Substitutions in a nanobody against a putative Fis-like DNA-binding protein

The target is a putative Fis-like DNA-binding protein from Gammaproteobacteria: MESRAIAAQSDRSGSAQPSESESAGVGPIQACVRETLVDYFARLNGYECLDLYRMVLEEVELPLLQVVMAESGGNQSKAARMLGINRGTLRKKLRQYGLED

The starting nanobody, numbered sequentially along its chain, is: QVQLVESGGALVQPGGSLRLSCAASGFPVSVSLMRWYRQAPGKEREWVAGISALSGSTSYEDSVEGRFTISRDDARNTVYLQMNSLKPEDTAVYYCAAGSGFSWNREPQYWGQGTQVTVSS

Here is the predicted structure of the unmutated complex.
């Protein structure tokens, strides 16, 4: 099991504050997701984990779309270009999260 | 197999206090966004209070902030709603609800049966 690097870098306990997420030599989003999921599994206490992929994606995708739509002034073509996805895909995601307008 | 069972609803006088309990089974309450809703007769169900998964950050609807406190007991797998300074307008069936994820923007996936709170003089 290759856990030595994570263990050594994770000696610093995770916190909810974004500034601590960069201490492990990874980007802040990656560190935040890792720290959150470690805490999640520590608390799960043997219960089944269901829908985790969707749970994590929604936590990341919603703010991503919100910020990029605001940055693009509501211009879906510009936002799609910034996100690197086609416009049809963007419209579907915006509808999914109730961000259409 | 997820179950939420509310208890503690009662008839109380204005200015009184009650503590509602929501006993959860099938999942740990600390990994779910747990919320209380209420529904008065003839009205739509409205959100009252919530406690975030993991961190346990709390949030409240404006009309109850400062009077109601949501809390979580991870060892007993139970969520509470402490209601102080109760008003007739707080009369409703109170529901405990759990999400399948962390997001405040998603409708709860699981609901309890509700417990009646009546505030009258």
């Amino acid at each position: 099991m290759e856990s030595r690097a994570i263990a050594a870098q994770s000696d610093r306990s995770g916190s909810a504050q974004p500034s601590e997420s960069e201490s492990a030599g990874v980007g802040p989003i990656q560190a935040c997701v890792r720290e959150t999921l470690v805490d999640y599994f520590a608390r799960l206490n043997g219960y089944e984990c269901l829908d985790l992929y969707r749970m994590v994606l929604e936590e990341v995708e919603l703010p991503l779309l919100q910020v990029v739509m605001a940055e693009s002034g509501g211009n879906q073509s510009k936002a799609a270009r910034m996100l690197g996805i086609n416009r049809g895909t963007l419209r579907k995601k915006l509808r999914q999260y109730g961000l259409e307008d | 197999q997820v179950q939420l069972v509310e208890s503690g609803g009662a008839l109380v006088q204005p200015g009184g206090s009650l503590r509602l309990s929501c006993a959860a089974s099938g999942f740990p309450v600390s990994v779910s966004l747990m919320r209380w809703y209420r529904q008065a007769p003839g009205k739509e169900r409205e959100w009252v209070a919530g406690i975030s998964a993991l961190s346990g950050s709390t949030s409240y609807e404006d009309s109850v902030e400062g009077r109601f406190t949501i809390s979580r007991d991870d060892a007993r797998n139970t969520v509470y709603l402490q209601m102080n300074s109760l008003k007739p307008e707080d009369t409703a069936v109170y529901y405990c609800a759990a999400g399948s994820g962390f997001s405040w923007n998603r409708e709860p996936q699981y609901w309890g049966q509700g417990t009646q709170v009546t505030v009258s003089s």

All structures and outcomes here come from computational predictions of the interface, and none is measured.

The first variant carries p.Leu54Ala in the binder's CDR2. Leu54 rests against target Tyr40, and its backbone hydrogen-bonds to target Arg43. Predicted affinity decreases sharply, so the starting sequence remains the working design. No reliable binding pose emerges. Alanine could still offer the backbone bond, which suggests that the loss comes from removing leucine's hydrophobic bulk.

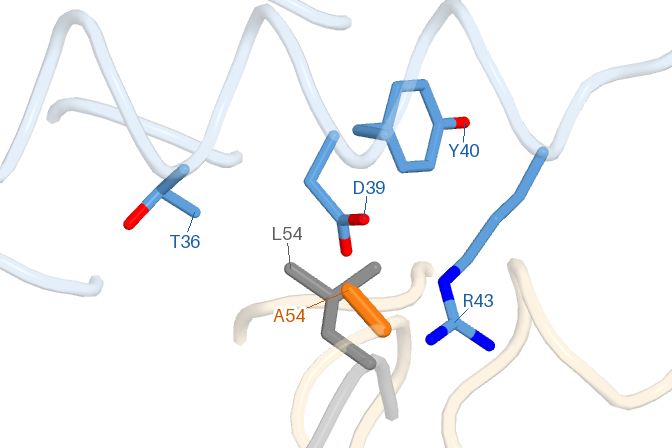
Close-up of p.Leu54Ala, with the old side chain gray, the new one orange, and target Thr36, Asp39, Tyr40 and Arg43 blue. Dashes in these pictures mark polar contacts in a single prediction; the discussion ignores those that don't recur across predictions.

In CDR3, p.Ser100Trp replaces a serine that grazes target Arg54 and Met55. Predicted affinity is essentially unchanged, and serine stays. The pose shifts, yet tryptophan only brushes Met55, so its large ring apparently finds little to cover.

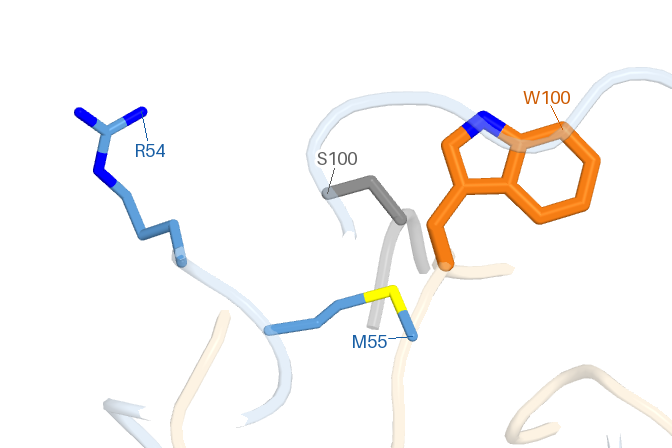
The p.Ser100Trp site with target Arg54 and Met55.

The next variant combines p.Gly26Thr in CDR1 with p.Gly101Ile in CDR3. These glycines lightly touch target Tyr47 and Met55, respectively. The result is a large predicted loss, and both glycines stay. The binder cannot be placed with confidence. Branched side chains may crowd the loops or restrict their backbones, though either substitution could be responsible.

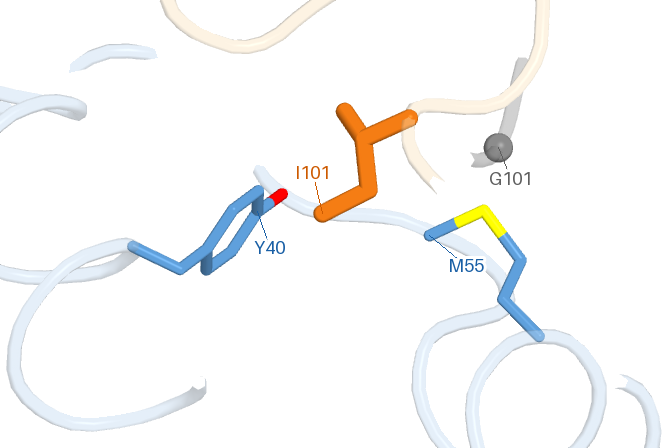
The p.Gly101Ile site with target Tyr40 and Met55.

Another pairing is p.Gly26Ala with p.Phe102Tyr. Gly26 skims target Tyr47, while Phe102 in CDR3 lies against target Tyr40, Met55 and Glu59. The pair is expected to hurt badly and is dropped. There is no dependable pose to inspect. Burying tyrosine's hydroxyl without a partner could be costly, but so could losing the glycine.

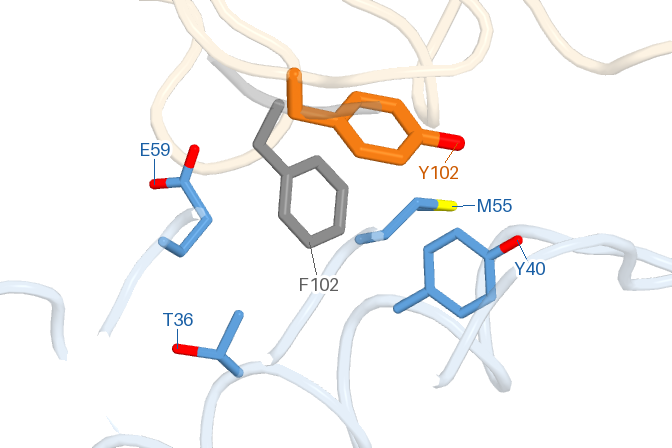
The p.Phe102Tyr variant laid onto the earlier pose, with target Thr36, Tyr40, Met55 and Glu59.

Next come p.Leu33Val in CDR1 and p.Asn105Ile in CDR3. Leu33 has no persistent target contact, and Asn105 leans on target Leu62. Predicted affinity increases, and this variant becomes the working design. In a shifted pose, Ile105 meets target Glu58, Leu62 and Tyr97, while Val33 stays off the interface. Binder Phe102 adds target Leu37 and Leu52, and binder Ser103 reaches Met55, although binder Arg106 stops packing against Glu58. A hydrophobic side chain plausibly suits the leucine and tyrosine better than an amide does, but valine may also contribute.

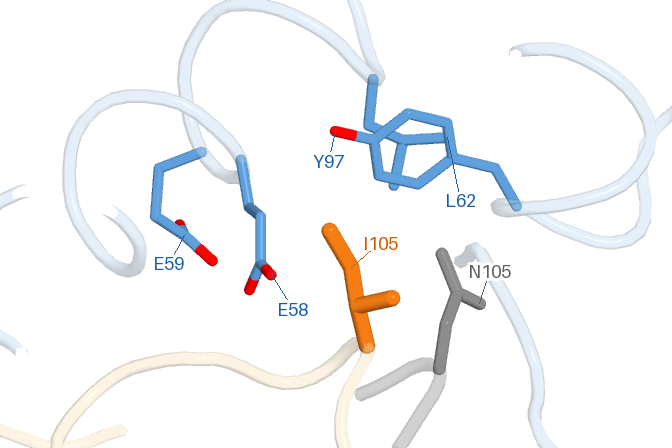
The p.Asn105Ile site, with the old binder laid onto the new pose beside target Glu58, Glu59, Leu62 and Tyr97.

The following variant changes CDR3 through p.Trp104Ile and p.Arg106Lys. Trp104 grazes target Glu59, while Arg106 now forms salt bridges with target Asp51 and Glu58 and lies along Met55. This is predicted to destabilize the complex and is not kept. Ile104 makes no lasting contact, Lys106 retains only the Glu58 bridge, and binder Ser103 leaves Met55. Arginine's broad charged group may span the acidic residues better than lysine's amine, though its effect is not isolated.

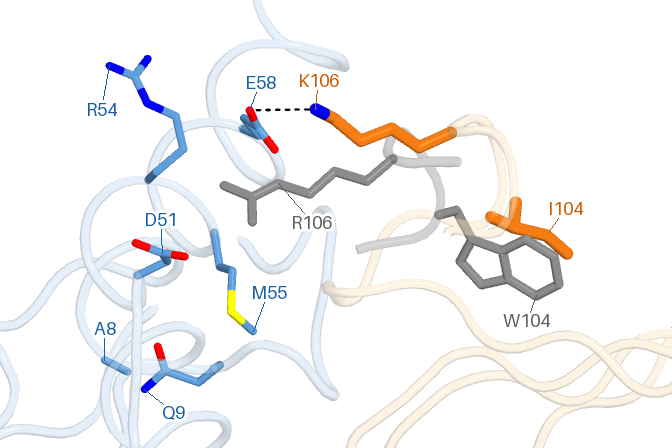
The p.Arg106Lys and p.Trp104Ile sites, with target residues including Asp51, Arg54, Met55 and Glu58.

In CDR1, p.Phe27Val accompanies p.Pro28Tyr. Phe27 brushes target Tyr47, and Pro28 sits against target Leu44 and Tyr47. Predicted affinity holds about level, leaving the working design as it is. Val27 still brushes Tyr47, and Tyr28 keeps Tyr47 but loses Leu44. Binder Ser30 gains a hydrogen bond to target Arg43, Phe102 trades target Leu37 for Thr36, and Leu54 and Ser103 lose target Thr36 and Met55, respectively. These gains and losses may cancel.

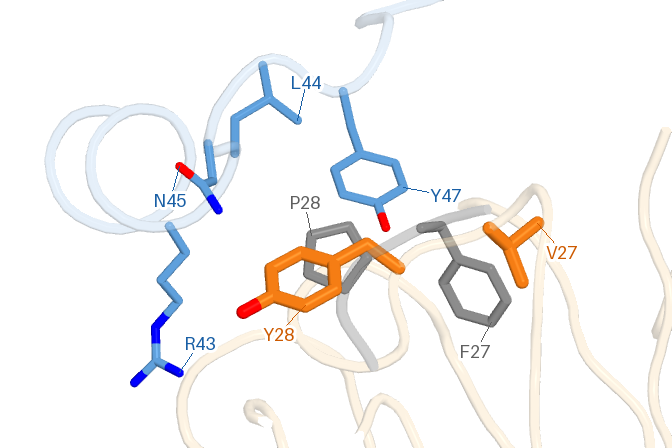
The p.Pro28Tyr and p.Phe27Val sites with target Arg43, Leu44, Asn45 and Tyr47.

The substitutions p.Val33Ala and p.Ile105Ser shrink two side chains. Val33 has no regular target partner, whereas Ile105 contacts target Glu58, Leu62 and Tyr97. A predicted loss follows, and neither is retained. The pose shifts, Ser105 scarcely reaches Leu62, and the contacts that binder Phe102 and Ser103 gained earlier with target Leu37, Leu52 and Met55 disappear. Serine is probably too small and polar for this patch.

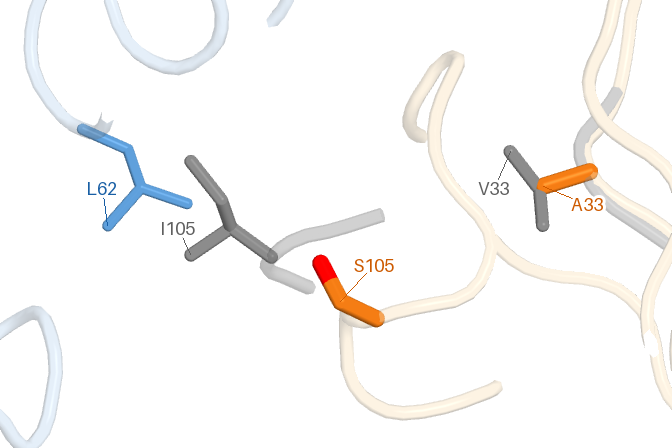
The p.Ile105Ser and p.Val33Ala sites, with the old binder laid onto the new pose and target Leu62 drawn.

Then p.Pro28Gly is paired with p.Ile105Arg, replacing the proline on target Leu44 and Tyr47 and the isoleucine on target Glu58, Leu62 and Tyr97. Predicted affinity decreases, so the working design stands. In a different pose, Gly28 only skims Tyr47, and Arg105 makes glancing contact with target Gln96, Tyr97 and Gly98. Both sites give up close hydrophobic packing, a likely source of the decline.

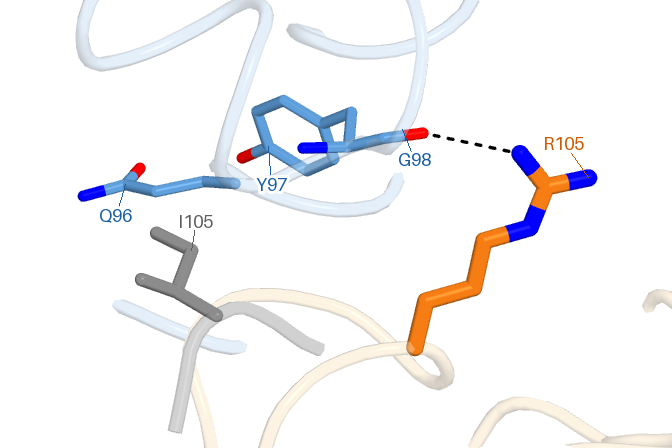
The p.Ile105Arg site, with the old binder laid onto the new pose beside target Gln96, Tyr97 and Gly98.

The next variant contains p.Val31Arg and p.Phe102Asn. Val31 in CDR1 nestles against target Tyr40, Arg43 and Leu44, and Phe102 against target Leu37, Tyr40, Leu52, Met55, Val56 and Glu59. It is predicted to destabilize the complex severely and is discarded. No trustworthy pose results. Arginine might be repelled by target Arg43, and asparagine would be a poor replacement for a ring in such nonpolar surroundings.

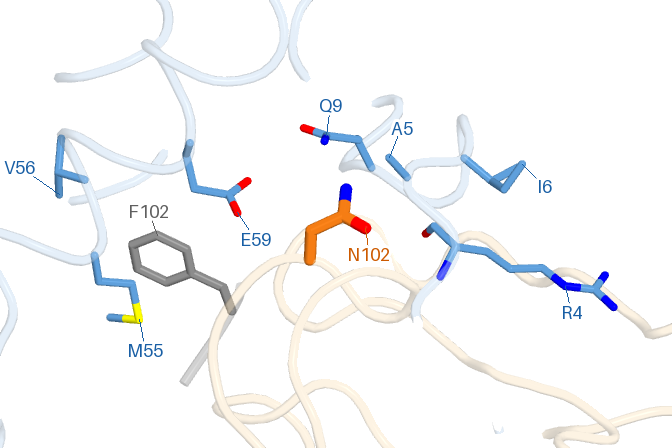
The p.Phe102Asn variant laid onto the earlier pose, with target residues including Met55, Val56 and Glu59.

With p.Pro28Leu and p.Ser103Lys, the changes fall on the proline beside target Leu44 and Tyr47 and the serine beside target Met55. The predicted loss is large, and both old residues stay. The binder's placement becomes uncertain. Because position 28 accepted tyrosine earlier, the long, charged lysine is a reasonable suspect, but leucine is not cleared.

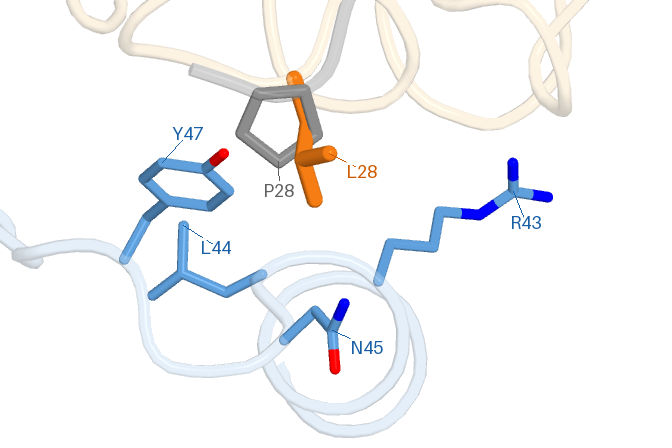
The p.Pro28Leu variant laid onto the earlier pose, with target Arg43, Leu44, Asn45 and Tyr47.

Two CDR1 serines change in p.Ser30Ala and p.Ser32Tyr. Ser30 just reaches target Arg43, and Ser32 has no consistent contact. The pair is expected to help and enters the working design. Ala30 settles against Arg43, while Tyr32 finds no steady partner. Binder Phe102 gains target Thr36 but loses Leu37 and Leu52, and binder Leu54 leaves Thr36. Alanine's methyl group may suit the hydrocarbon stem of arginine, or tyrosine may help shape the loop.

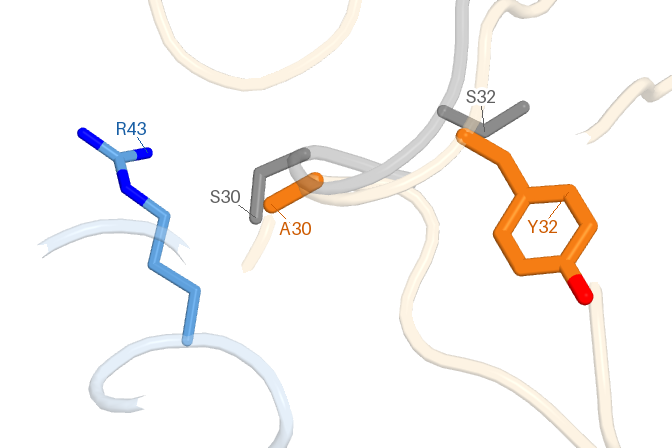
The p.Ser30Ala and p.Ser32Tyr sites with target Arg43.

The single substitution p.Trp104Phe alters a residue that now has no stable contact with the target. It brings a predicted gain and is carried forward. Phe104 has no such contact either, but the backbone of neighboring Ser103 gains a hydrogen bond to target Glu59, and Ile105 renews its packing against target Tyr97. The benefit seems indirect, perhaps because the smaller aromatic ring lets CDR3 settle better.

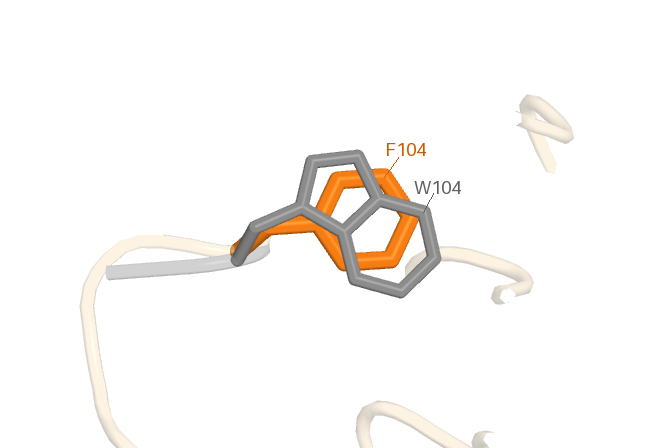
The p.Trp104Phe site, with no target residue near enough to draw.

Next, p.Pro28Phe joins p.Ile105Ser. Pro28 still touches target Leu44 and Tyr47, and Ile105 now covers target Glu58, Glu59, Leu62 and Tyr97. Predicted affinity decreases steeply, and the variant is set aside. Phe28 keeps only Tyr47, and Ser105 merely grazes Glu59 and Leu62. Binder Ala30 and Arg106 also lose their packing on target Arg43 and Met55, respectively. Serine again seems unable to fill isoleucine's place, and phenylalanine may add to the cost.

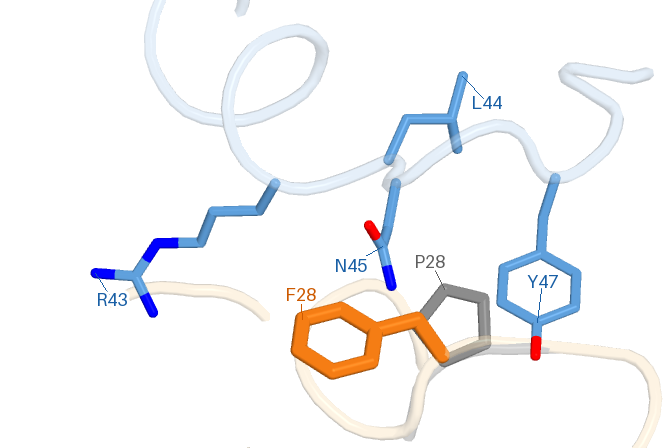
The p.Pro28Phe site with target Arg43, Leu44, Asn45 and Tyr47.

In CDR2, p.Ser57Thr modifies a serine with no sustained target contact. No appreciable change in binding is predicted, and serine remains. Threonine also stays clear of the target, so its extra methyl group presumably has nothing to engage.

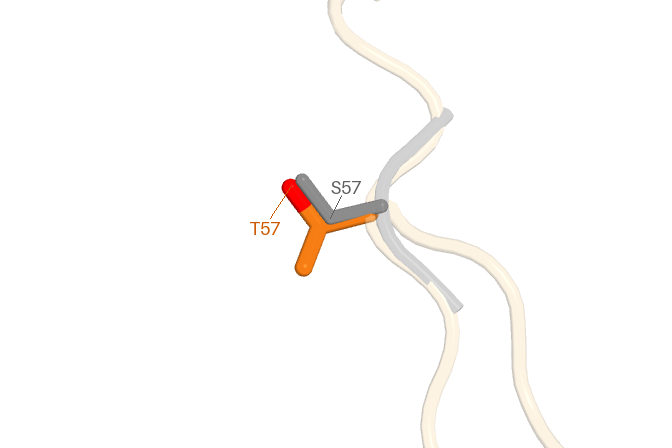
The p.Ser57Thr site, with no target residue within drawing range.

Another variant brings together p.Leu54His and p.Phe102Tyr. Leu54 lies against target Asp39 and Tyr40 with its backbone bonded to Arg43, while Phe102 contacts target Thr36, Tyr40, Met55, Val56 and Glu59. The combination is expected to hurt greatly and is rejected. It yields no convincing pose. Both substitutions put polar atoms near target Tyr40, where nonpolar groups appear to be preferred, though their effects cannot be separated.

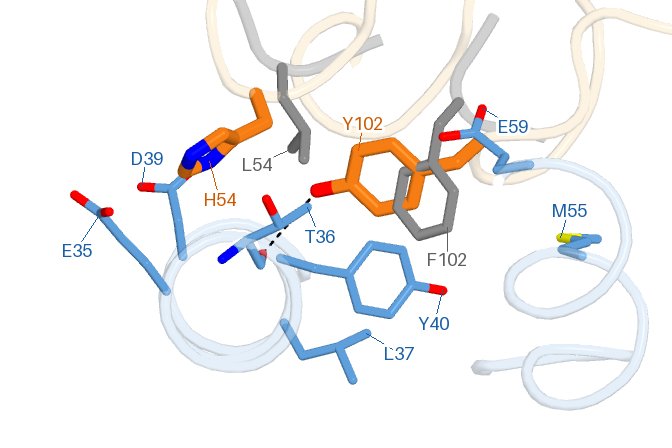
The p.Phe102Tyr and p.Leu54His sites, with target residues including Thr36, Asp39, Tyr40, Met55 and Glu59.

The pair p.Pro28Tyr and p.Leu54Arg replaces the proline against target Leu44 and Tyr47 and the leucine beside target Asp39, Tyr40 and Arg43. A large predicted loss leaves the working design unchanged. The complex cannot be modelled reliably. Since Tyr28 was tolerated in another combination, suspicion falls on Arg54, which removes a hydrophobic side chain and adds positive charge near target Arg43.

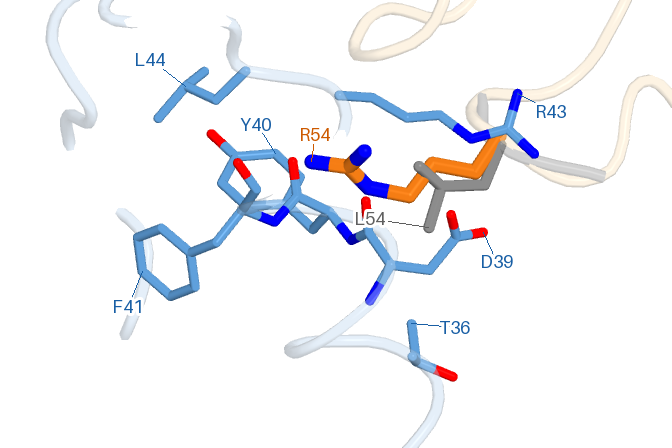
The p.Leu54Arg variant laid onto the earlier pose, with target residues including Asp39, Tyr40 and Arg43.

In CDR3, p.Phe102Trp is combined with p.Ile105Tyr. Phe102 sits among target Thr36, Tyr40, Met55, Val56 and Glu59, and Ile105 among target Glu58, Glu59, Leu62 and Tyr97. This is predicted to destabilize the complex strongly and is not adopted. Trp102 adds target Leu37 and Leu52, while Tyr105 hydrogen-bonds to the backbone of target Gln96 but leaves Glu59 and Leu62. Binder Leu54 loses target Asp39, and binder Arg106 loses Met55. The larger rings may make their new contacts at the expense of the overall fit.

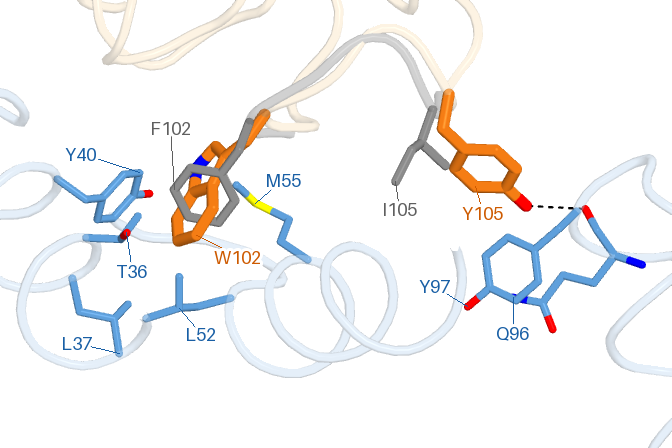
The p.Phe102Trp and p.Ile105Tyr sites, with target residues including Leu37, Tyr40, Leu52, Gln96 and Tyr97.

The best design overall carries p.Ser30Ala, p.Ser32Tyr, p.Leu33Val, p.Trp104Phe and p.Asn105Ile. It shows a large predicted gain over the start and has a confidently modelled interface. Its sequence is: QVQLVESGGALVQPGGSLRLSCAASGFPVAVYVMRWYRQAPGKEREWVAGISALSGSTSYEDSVEGRFTISRDDARNTVYLQMNSLKPEDTAVYYCAAGSGFSFIREPQYWGQGTQVTVSS

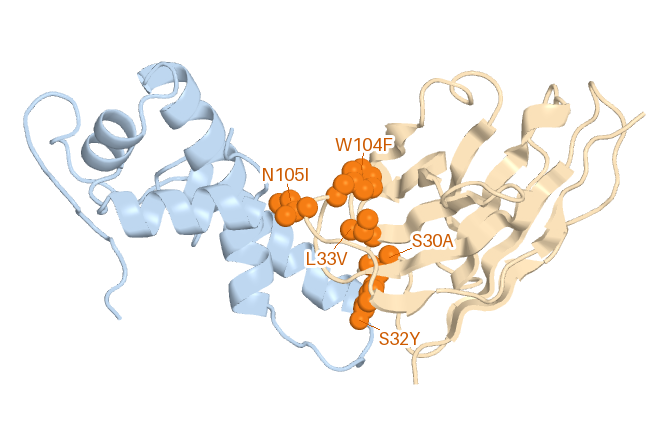
The whole final complex, with the target pale blue, the binder pale orange and side chains that differ from the start as orange spheres.

The predictions favor a binder that lays well-fitted hydrophobic side chains on this target's helices. Binder Val31, Leu54 and Phe102 gather around target Tyr40, and Ile105 covers the patch at target Leu62 and Tyr97. Of these, only Leu54 is tested alone. Binder Pro28 and Ala30 add compact contacts with target Leu44, Tyr47 and Arg43, while phenylalanine at 104 appears to help indirectly.

The favored polar contacts are binder Arg106 bridging target Asp51 and Glu58, binder Ser103 hydrogen-bonding to target Glu59, and the untested framework Asp74 pairing with target Arg43. The predictions argue against alanine at binder position 54. On the less certain evidence of paired substitutions, they also argue against polar or charged groups at 31, 54, 102 and 105, larger rings at 102 and 105 together, lysine at 103 or 106, and replacing the glycines at 26 and 101.